# Fitting a nanobody to the helices of CbpM

How do you bind a surface that is both greasy and charged? Our site on the chaperone modulatory protein CbpM, from Alphaproteobacteria, is mostly helical, with leucines and isoleucines lying among arginines and glutamates. A binder has to cover hydrocarbon without stranding charges away from water.

Here is the target: MTLTEEELIKTISRLTSDRLSDYLAAEIVIPEHSDRGLVYQSIDVARLELACELHEQYDMEADALSMMISLIDQMHGLRAELREVLGAVEAQPEPVRQQMIEVISTARLHRR

Here is the starting nanobody: EVQLVESGGGLVQAGGSLRLSCVASGIGFDFFWSAWYRQPPGNERDWVATIVDVIIAYADSVKGRFTVSRDNAKNTLYLQMNSLEPEDTATYYCWDYDDDIWGQGTLVTVSS

A model of the two together, with the target as the first chain:
């Protein structure tokens, strides 16, 4: 789904034009250009909803929100890479798969 | 590869309760940043609730009545809906940020 700024503010009750301006400046969302002006995709709506809720629950302003959302983006990237590794492990013959799983499990035990 | 399947919808009287389930498939999948949306008949899709790790957010219209939770051992996201009102009538969708994918939806009808 694709929303204009007007539709976006109507959809996200806690979002104001001022707050959206802060979030745009902090690059919490980067909208696309269209023949309707700036438009927001489902991913952008989700990021804005999270930003508004963190502000409401924890009084987080745009700079703190930007840092938090950047960490969440990094978690997304790491989880995507892990899924790719697990898929590659699944595709291996059983002896190789068992060896790979053991190495990965040992590495995880040494974290923290 | 990842698929989301909602279930648990149906007809319920006002004041009643329903528990929706969203079951995910896919190697290495877990619910990290996920959401429930709903589409009332003849209307646009509205945000209902989001979970990001331990952060949980709700739309004002459902706050206090709906609860989102997950059980990653079962690859299932839940929406517990209490004190249902006719205005809650909609097709409910689960959505996952990582894959930007939607389920096919489950219809909830709340009669007066």
């Amino acid at each position: 789904m694709t929303l204009t700024e007007e539709e976006l503010i109507k959809t996200i009750s806690r979002l104001t034009s001022d707050r959206l301006s802060d979030y745009l400046a902090a690059e919490i969302v980067i909208p696309e250009h269209s023949d309707r002006g700036l438009v927001y995709q489902s991913i952008d709506v989700a990021r804005l909803e999270l930003a508004c809720e963190l502000h409401e629950q924890y009084d987080m302003e745009a700079d703190a929100l930007s840092m938090m959302i950047s960490l969440i983006d990094q978690m997304h990237g790491l989880r995507a890479e892990l899924r790719e590794v697990l898929g590659a492990v699944e595709a291996q013959p059983e002896p190789v798969r068992q060896q790979m799983i053991e190495v990965i499990s040992t590495a995880r035990l040494h974290r923290r | 590869e990842v698929q989301l399947v909602e279930s648990g919808g149906g007809l319920v009287q006002a004041g009643g309760s329903l528990r929706l389930s969203c079951v995910a498939s896919g190697i290495g999948f877990d619910f990290f940043w996920s959401a429930w949306y709903r589409q009332p008949p003849g209307n646009e899709r509205d945000w209902v609730a989001t979970i990001v790790d331990v952060i949980i957010a709700y739309a004002d219209s459902v706050k206090g009545r709906f609860t989102v939770s997950r059980d990653n051992a079962k690859n299932t996201l839940y929406l517990q809906m209490n004190s249902l009102e006719p205005e809650d009538t909609a097709t409910y969708y689960c959505w996952d940020y990582d894959d930007d994918i939607w389920g096919q939806g489950t219809l909830v009808t709340v009669s007066s």

Numbering runs sequentially along each chain, without an antibody scheme. Every structure and outcome here is computed, and none is measured.

At the start, the nanobody's CDR1 loop reaches from target A46 to E90, CDR2 lies against target L50 through Q57, and CDR3 spans target I43 to R83. Its framework meets target E49 and R14. Every edit is to the binder, and each variant is built on and compared with the current lead, our best design so far.

## CDR1 and CDR2 around target L50 and I72

We begin with D30E, W33F and I55L, and the complex is predicted to be more stable. In CDR1, binder E30 keeps a backbone hydrogen bond to target R79 but loses the salt bridge, while F33 holds target A46, L50 and I72 and releases R47. In CDR2, L55 adds target Y58 to its contact with L54, though neighbouring I56 loses its backbone bond to target Q57. That extra packing may help, but the edits come together. All carry forward.

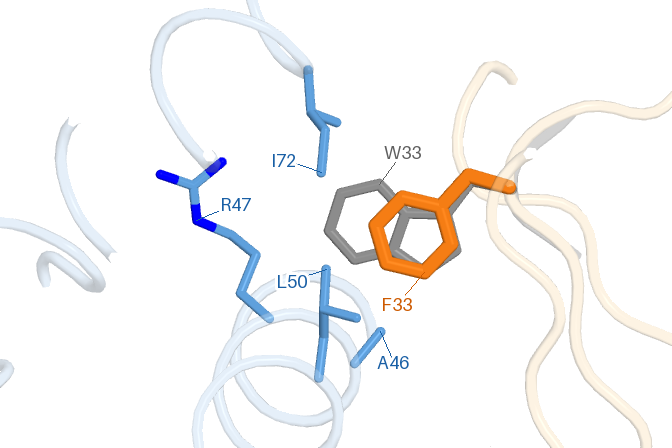
W33F beside target A46, R47, L50 and I72, with the old side chain gray, the new one orange and target residues blue. Dashes in these pictures mark polar contacts in a single prediction; only those that persist from model to model count as bonds in the text.

For T50R and V52L, both in CDR2, the model gives improved binding. The threonine only grazes target E49, whereas arginine forms salt bridges with E49 and E53, plausibly outweighing the loss of binder Y37's hydrogen bond to E49. Binder L52 covers target L50 and I72, as valine did. This becomes the current lead.

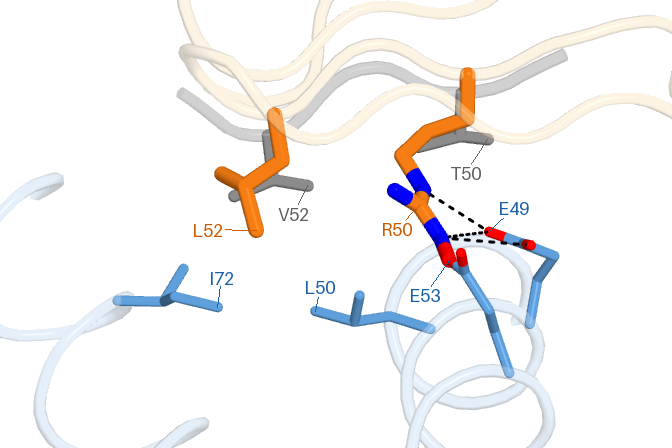
V52L and T50R near target E49, L50, E53 and I72.

The variant with E30K, L52F and I56V roughly matches the current lead in predicted binding. Reversing the charge at binder position 30 preserves the bond to target R79, understandably, since the backbone makes it. F52 still covers target L50 and I72, and position 56 still only brushes target E53. Gains and losses elsewhere may cancel, and we keep the lead.

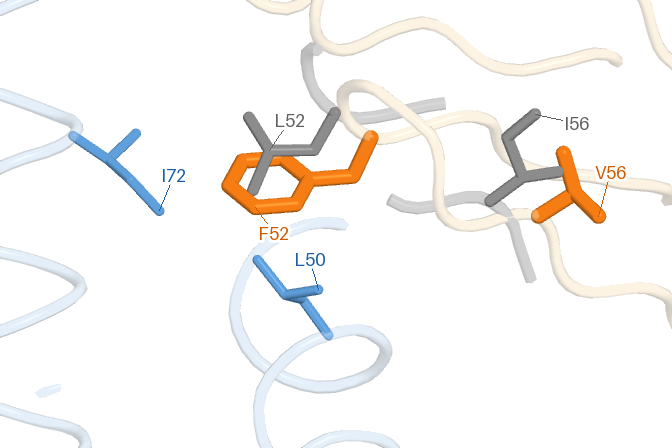
L52F and I56V, with target L50 and I72.

## From CDR3 across the central face

W95F with D98Y is likely to be very detrimental to binding. In CDR3, the smaller ring at 95 leaves target I43 and A46, keeping S42 and picking up M1. Binder Y98 still rests on target H76, but loses aspartate's hydrogen bond to it and the salt bridge to R79. Either loss could matter, and the lead stays.

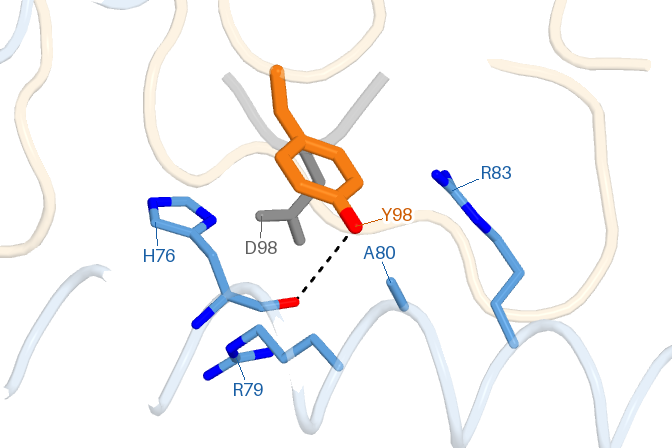
D98Y near target H76, R79, A80 and R83.

Give the binder F33W, R50L and D99V, and we expect a more stable complex. The restored tryptophan packs on target A46, R47 and L50, while binder F32 picks up target I72. Binder L50 trades its salt bridges for contact with the target's own L50, and V99 gives up the bridge to target R83 with no steady replacement. Hydrophobic packing apparently can compensate for those charge pairs. We carry this variant forward.

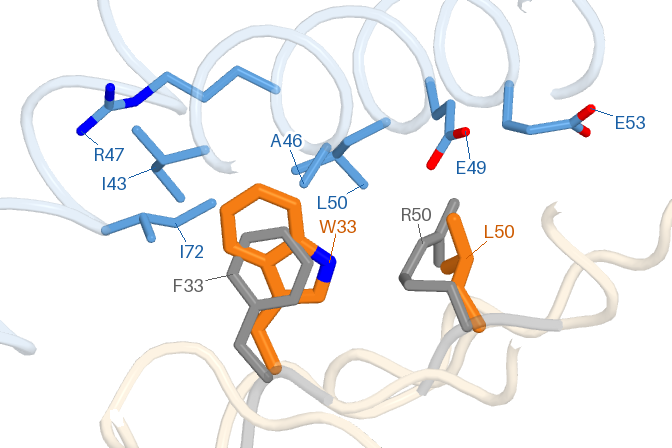
F33W and R50L among target I43, A46, R47, E49, L50, E53 and I72.

With I27Y, L55V and D98W, modelled binding is severely impaired. No reliable pose emerges, so we can only say what is at stake. In the lead, binder I27 covers target L86 and E90, L55 covers target L54, Q57 and Y58, and D98 bonds with target H76, R79 and R83. Tryptophan cannot supply the charge those arginines invite. The lead stands.

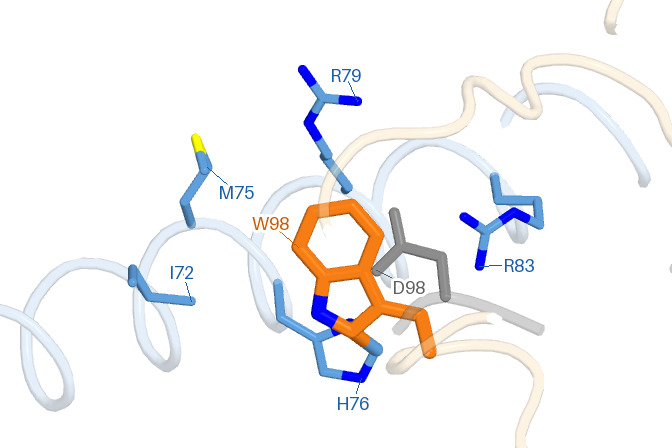
D98W with target I72, M75, H76, R79 and R83.

The I27V, L52F and Y97W variant falls far short of the lead in predicted binding. Binder V27 keeps the same partners, and F52 adds target M68. W97 retains packing on target I43, I72 and H76 but loses tyrosine's hydrogen bonds to R47 and D73, while binder F32 slips off target I72 and R79. Since F52 was tolerated in other company, suspicion falls more on position 97. We pass it over.

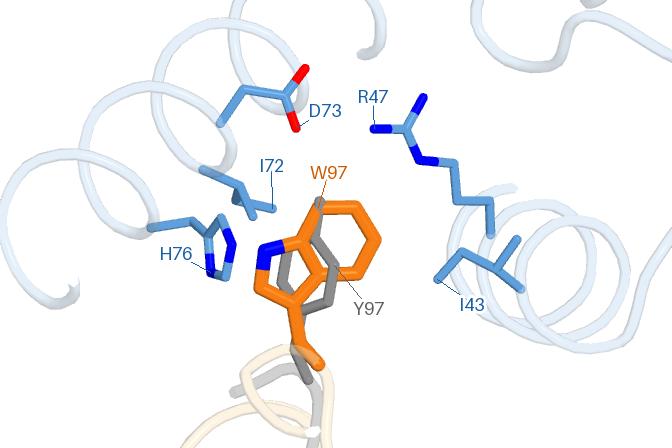
Y97W beside target I43, R47, I72, D73 and H76.

## CDR1 and its neighbouring loops

I27Q, F31E and Y97Q together are likely to harm binding greatly. The binder changes pose. Its E31 bridges to target R79 and R83, where phenylalanine only skimmed R79, but Q27 has no steady partner, and Q97 keeps just the hydrogen bond to target R47. The new charge pairs seem unable to repay the lost packing, so the lead is unchanged.

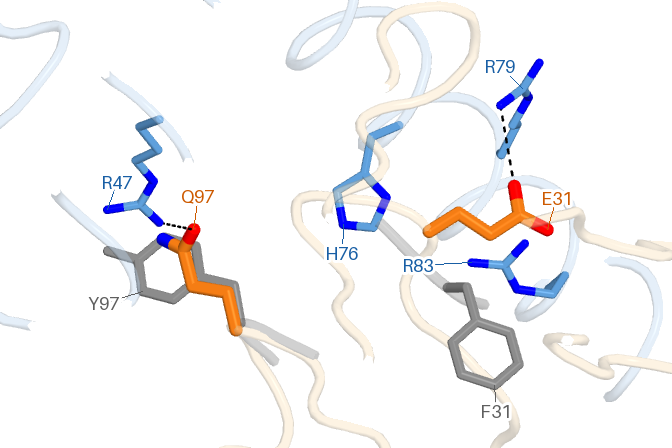
Y97Q and F31E in superimposed designs, with target R47, H76, R79 and R83.

If the binder takes G28N, F31M and L50D, the complex is predicted to be far less stable. Binder positions 28 and 31 make only glancing contact before and after. D50 leaves target L50 and, in a different pose, meets target I101, S105 and R108. A carboxylate may be unwelcome near target E49 and E53 at the original site. We keep the lead.

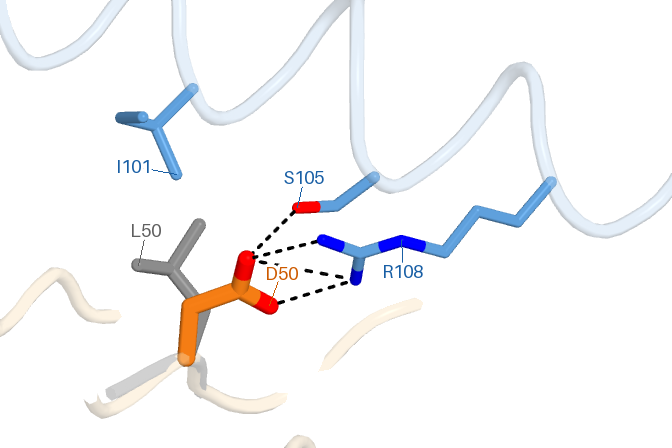
L50D in superimposed designs, with target I101, S105 and R108.

For F29N and F32W, the model gives greatly impaired binding and no trustworthy pose. In the lead, binder F29 hardly reaches target R83, while F32 nestles against target I72, M75 and R79. Tryptophan may fit less well there, or removing F29 may unsettle CDR1. Neither edit is kept.

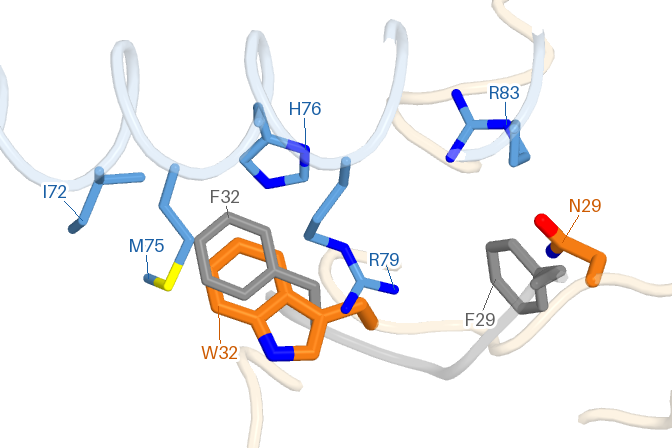
F32W and F29N near target I72, M75, H76, R79 and R83.

The F31H, Y97R and D98Q variant is predicted to trail the lead badly, and its placement is uncertain. Binder F31 has little contact to lose. However, arginine at 97 replaces a well-packed ring with positive charge near target R47, and glutamine at 98 removes the charge facing target R79 and R83. Both plausibly hurt, and the lead remains.

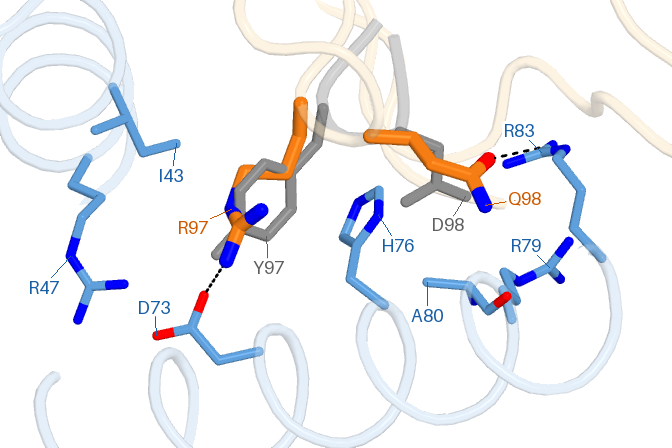
Y97R and D98Q with target I43, R47, D73, H76, R79 and R83.

F32W, W33Y and Y97F are likely, as a set, to be detrimental to binding. Binder W32 keeps phenylalanine's partners. Y33 releases target R47, hydrogen-bonds to the backbone of A46 and packs on L50 and I72. F97 stays well packed but, lacking the hydroxyl, loses the hydrogen bonds to target R47 and D73. That suggests the hydroxyl matters, without isolating it. We stay with the lead.

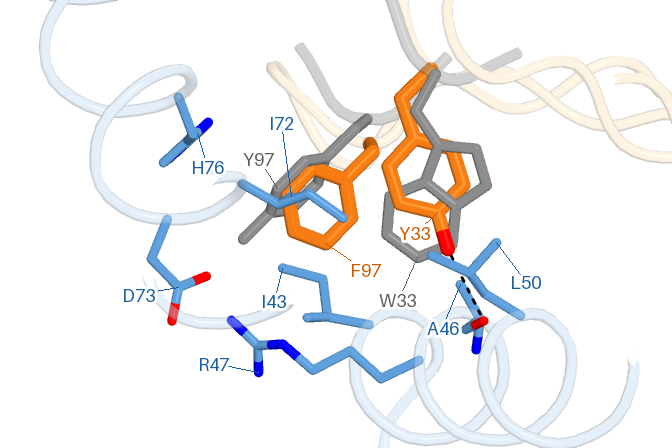
Y97F and W33Y among target I43, A46, R47, L50, I72, D73 and H76.

With F31N, F32L and L52N, we expect a much less stable complex, and no dependable pose appears. Binder position 31 is peripheral to the interface, but F32 and L52 both cover target I72 in the lead. Shrinking one and making the other polar probably leaves that hydrophobic patch poorly matched. These edits are dropped.

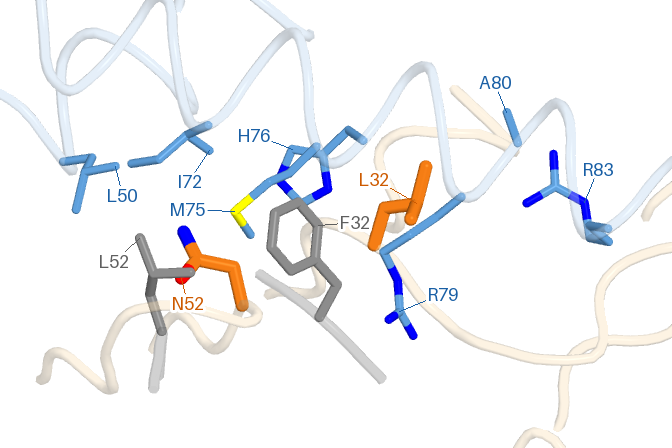
F32L and L52N near target L50, I72, M75, H76 and R79.

## The CDR2 edge and the central aromatics

Modelled binding for L55Y and Y58F, both in CDR2, is impaired. Binder Y55 gains a hydrogen bond to target E53 and keeps target Y58, but leaves L54 and Q57, and binder I56 loses its backbone bond to Q57. Binder position 58 has no steady contact either way. Leucine seems the better fit at 55, and the lead holds.

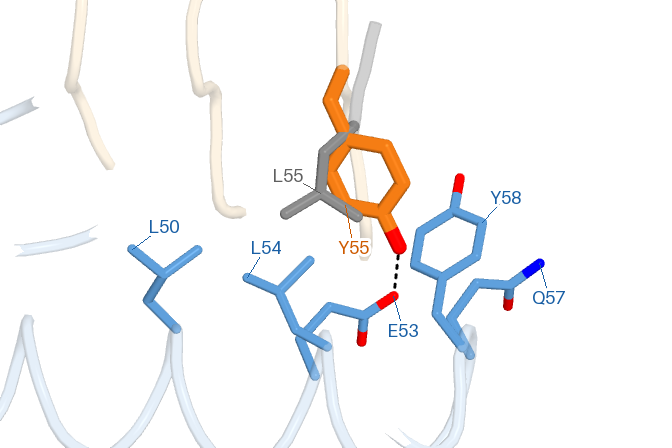
L55Y beside target L50, E53, L54, Q57 and Y58.

The L50F, Y97F and D98P variant lags far behind the lead in predicted binding, with no credible pose. It adds bulk where the binder meets target L50, removes the hydroxyl serving target R47 and D73, and takes away the charge facing target R79 and R83. Proline may also distort CDR3. We cannot separate these effects, and keep none of the edits.

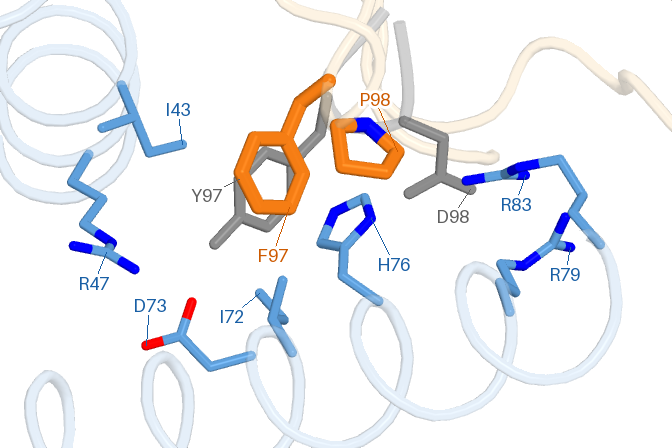
Y97F and D98P with target I43, R47, D73, H76, R79 and R83.

F29L, L55V and Y97I are likely to be strongly detrimental to binding, and the model cannot place the binder with confidence. Binder F29 contributes little direct contact, but valine shortens the reach toward target L54 and Y58, and isoleucine offers neither tyrosine's flat ring nor its hydroxyl. The lead is retained.

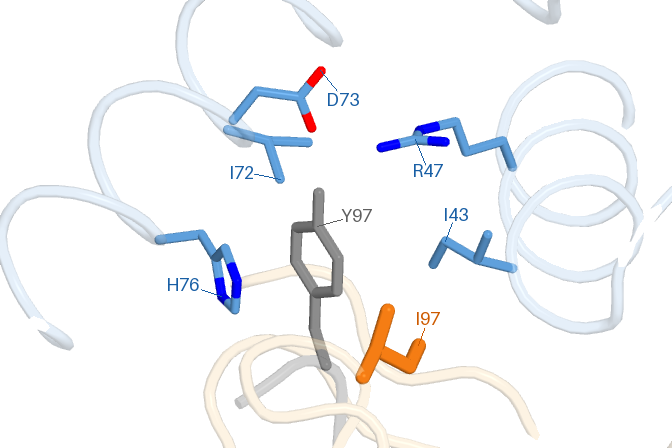
Y97I, overlaid on the lead's pose, with target I43, R47, I72, D73 and H76.

Should the binder acquire F32E and A57D, the complex is predicted to be far less stable. There is no convincing pose to inspect. Judging from the lead, glutamate would put charge against target I72 and M75, and aspartate would face target E53, where alanine packs. Burying charge and pairing like charges could both be costly, and the lead stays.

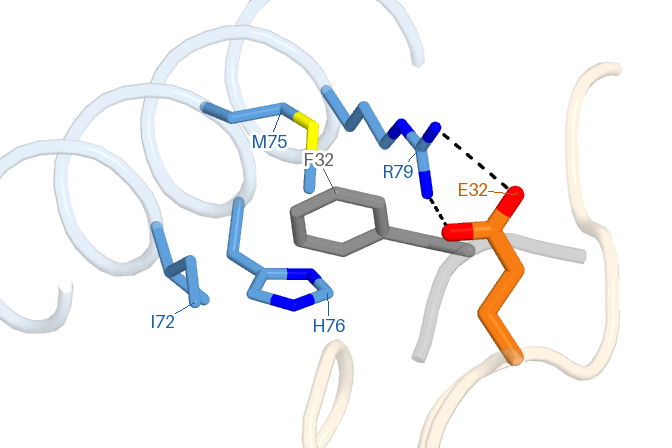
F32E beside target I72, M75, H76 and R79.

## What this surface asks of a binder

The best design is the lead reached with F33W, R50L and D99V. It differs from the start by D30E, T50L, V52L, I55L and D99V, and has a confidently modelled interface and far better predicted binding.

Its sequence is: EVQLVESGGGLVQAGGSLRLSCVASGIGFEFFWSAWYRQPPGNERDWVALILDVLIAYADSVKGRFTVSRDNAKNTLYLQMNSLEPEDTATYYCWDYDVDIWGQGTLVTVSS

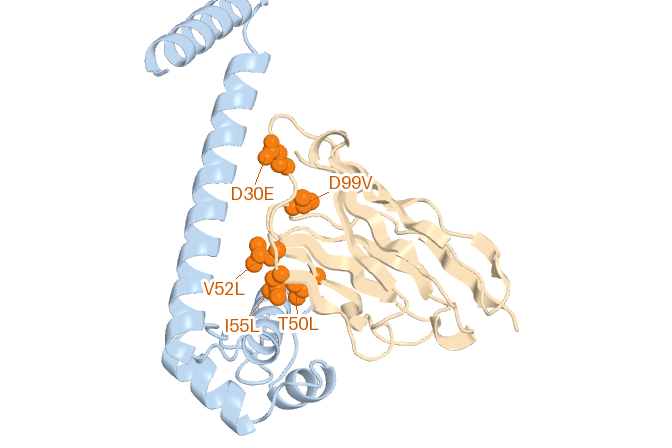
The whole final complex, target pale blue and binder pale orange, with side chains that differ from the start as orange spheres.

Because edits always come in groups, our lessons about individual positions are inferences. The predictions favor a hydrophobic centre: binder F32 on target I72 and M75, W33 and W95 around target A46, and leucines at binder 50 and 52 over target L50. At the edges, they favor binder L55 on target L54 and Y58, and retaining I27 on target L86.

They also favor precise polar chemistry in CDR3. Binder Y97 combines ring packing with hydrogen bonds to target R47 and D73, while D98 offers a small acid to target H76, R79 and R83. Every variant replacing Y97, D98 or F32 is predicted to bind worse. Binder position 30 is more forgiving, probably because its backbone makes the bond.

The predictions argue against acids at binder 32, 50 and 57, against a polar side chain at 52, and against giving up central packing just to gain a salt bridge.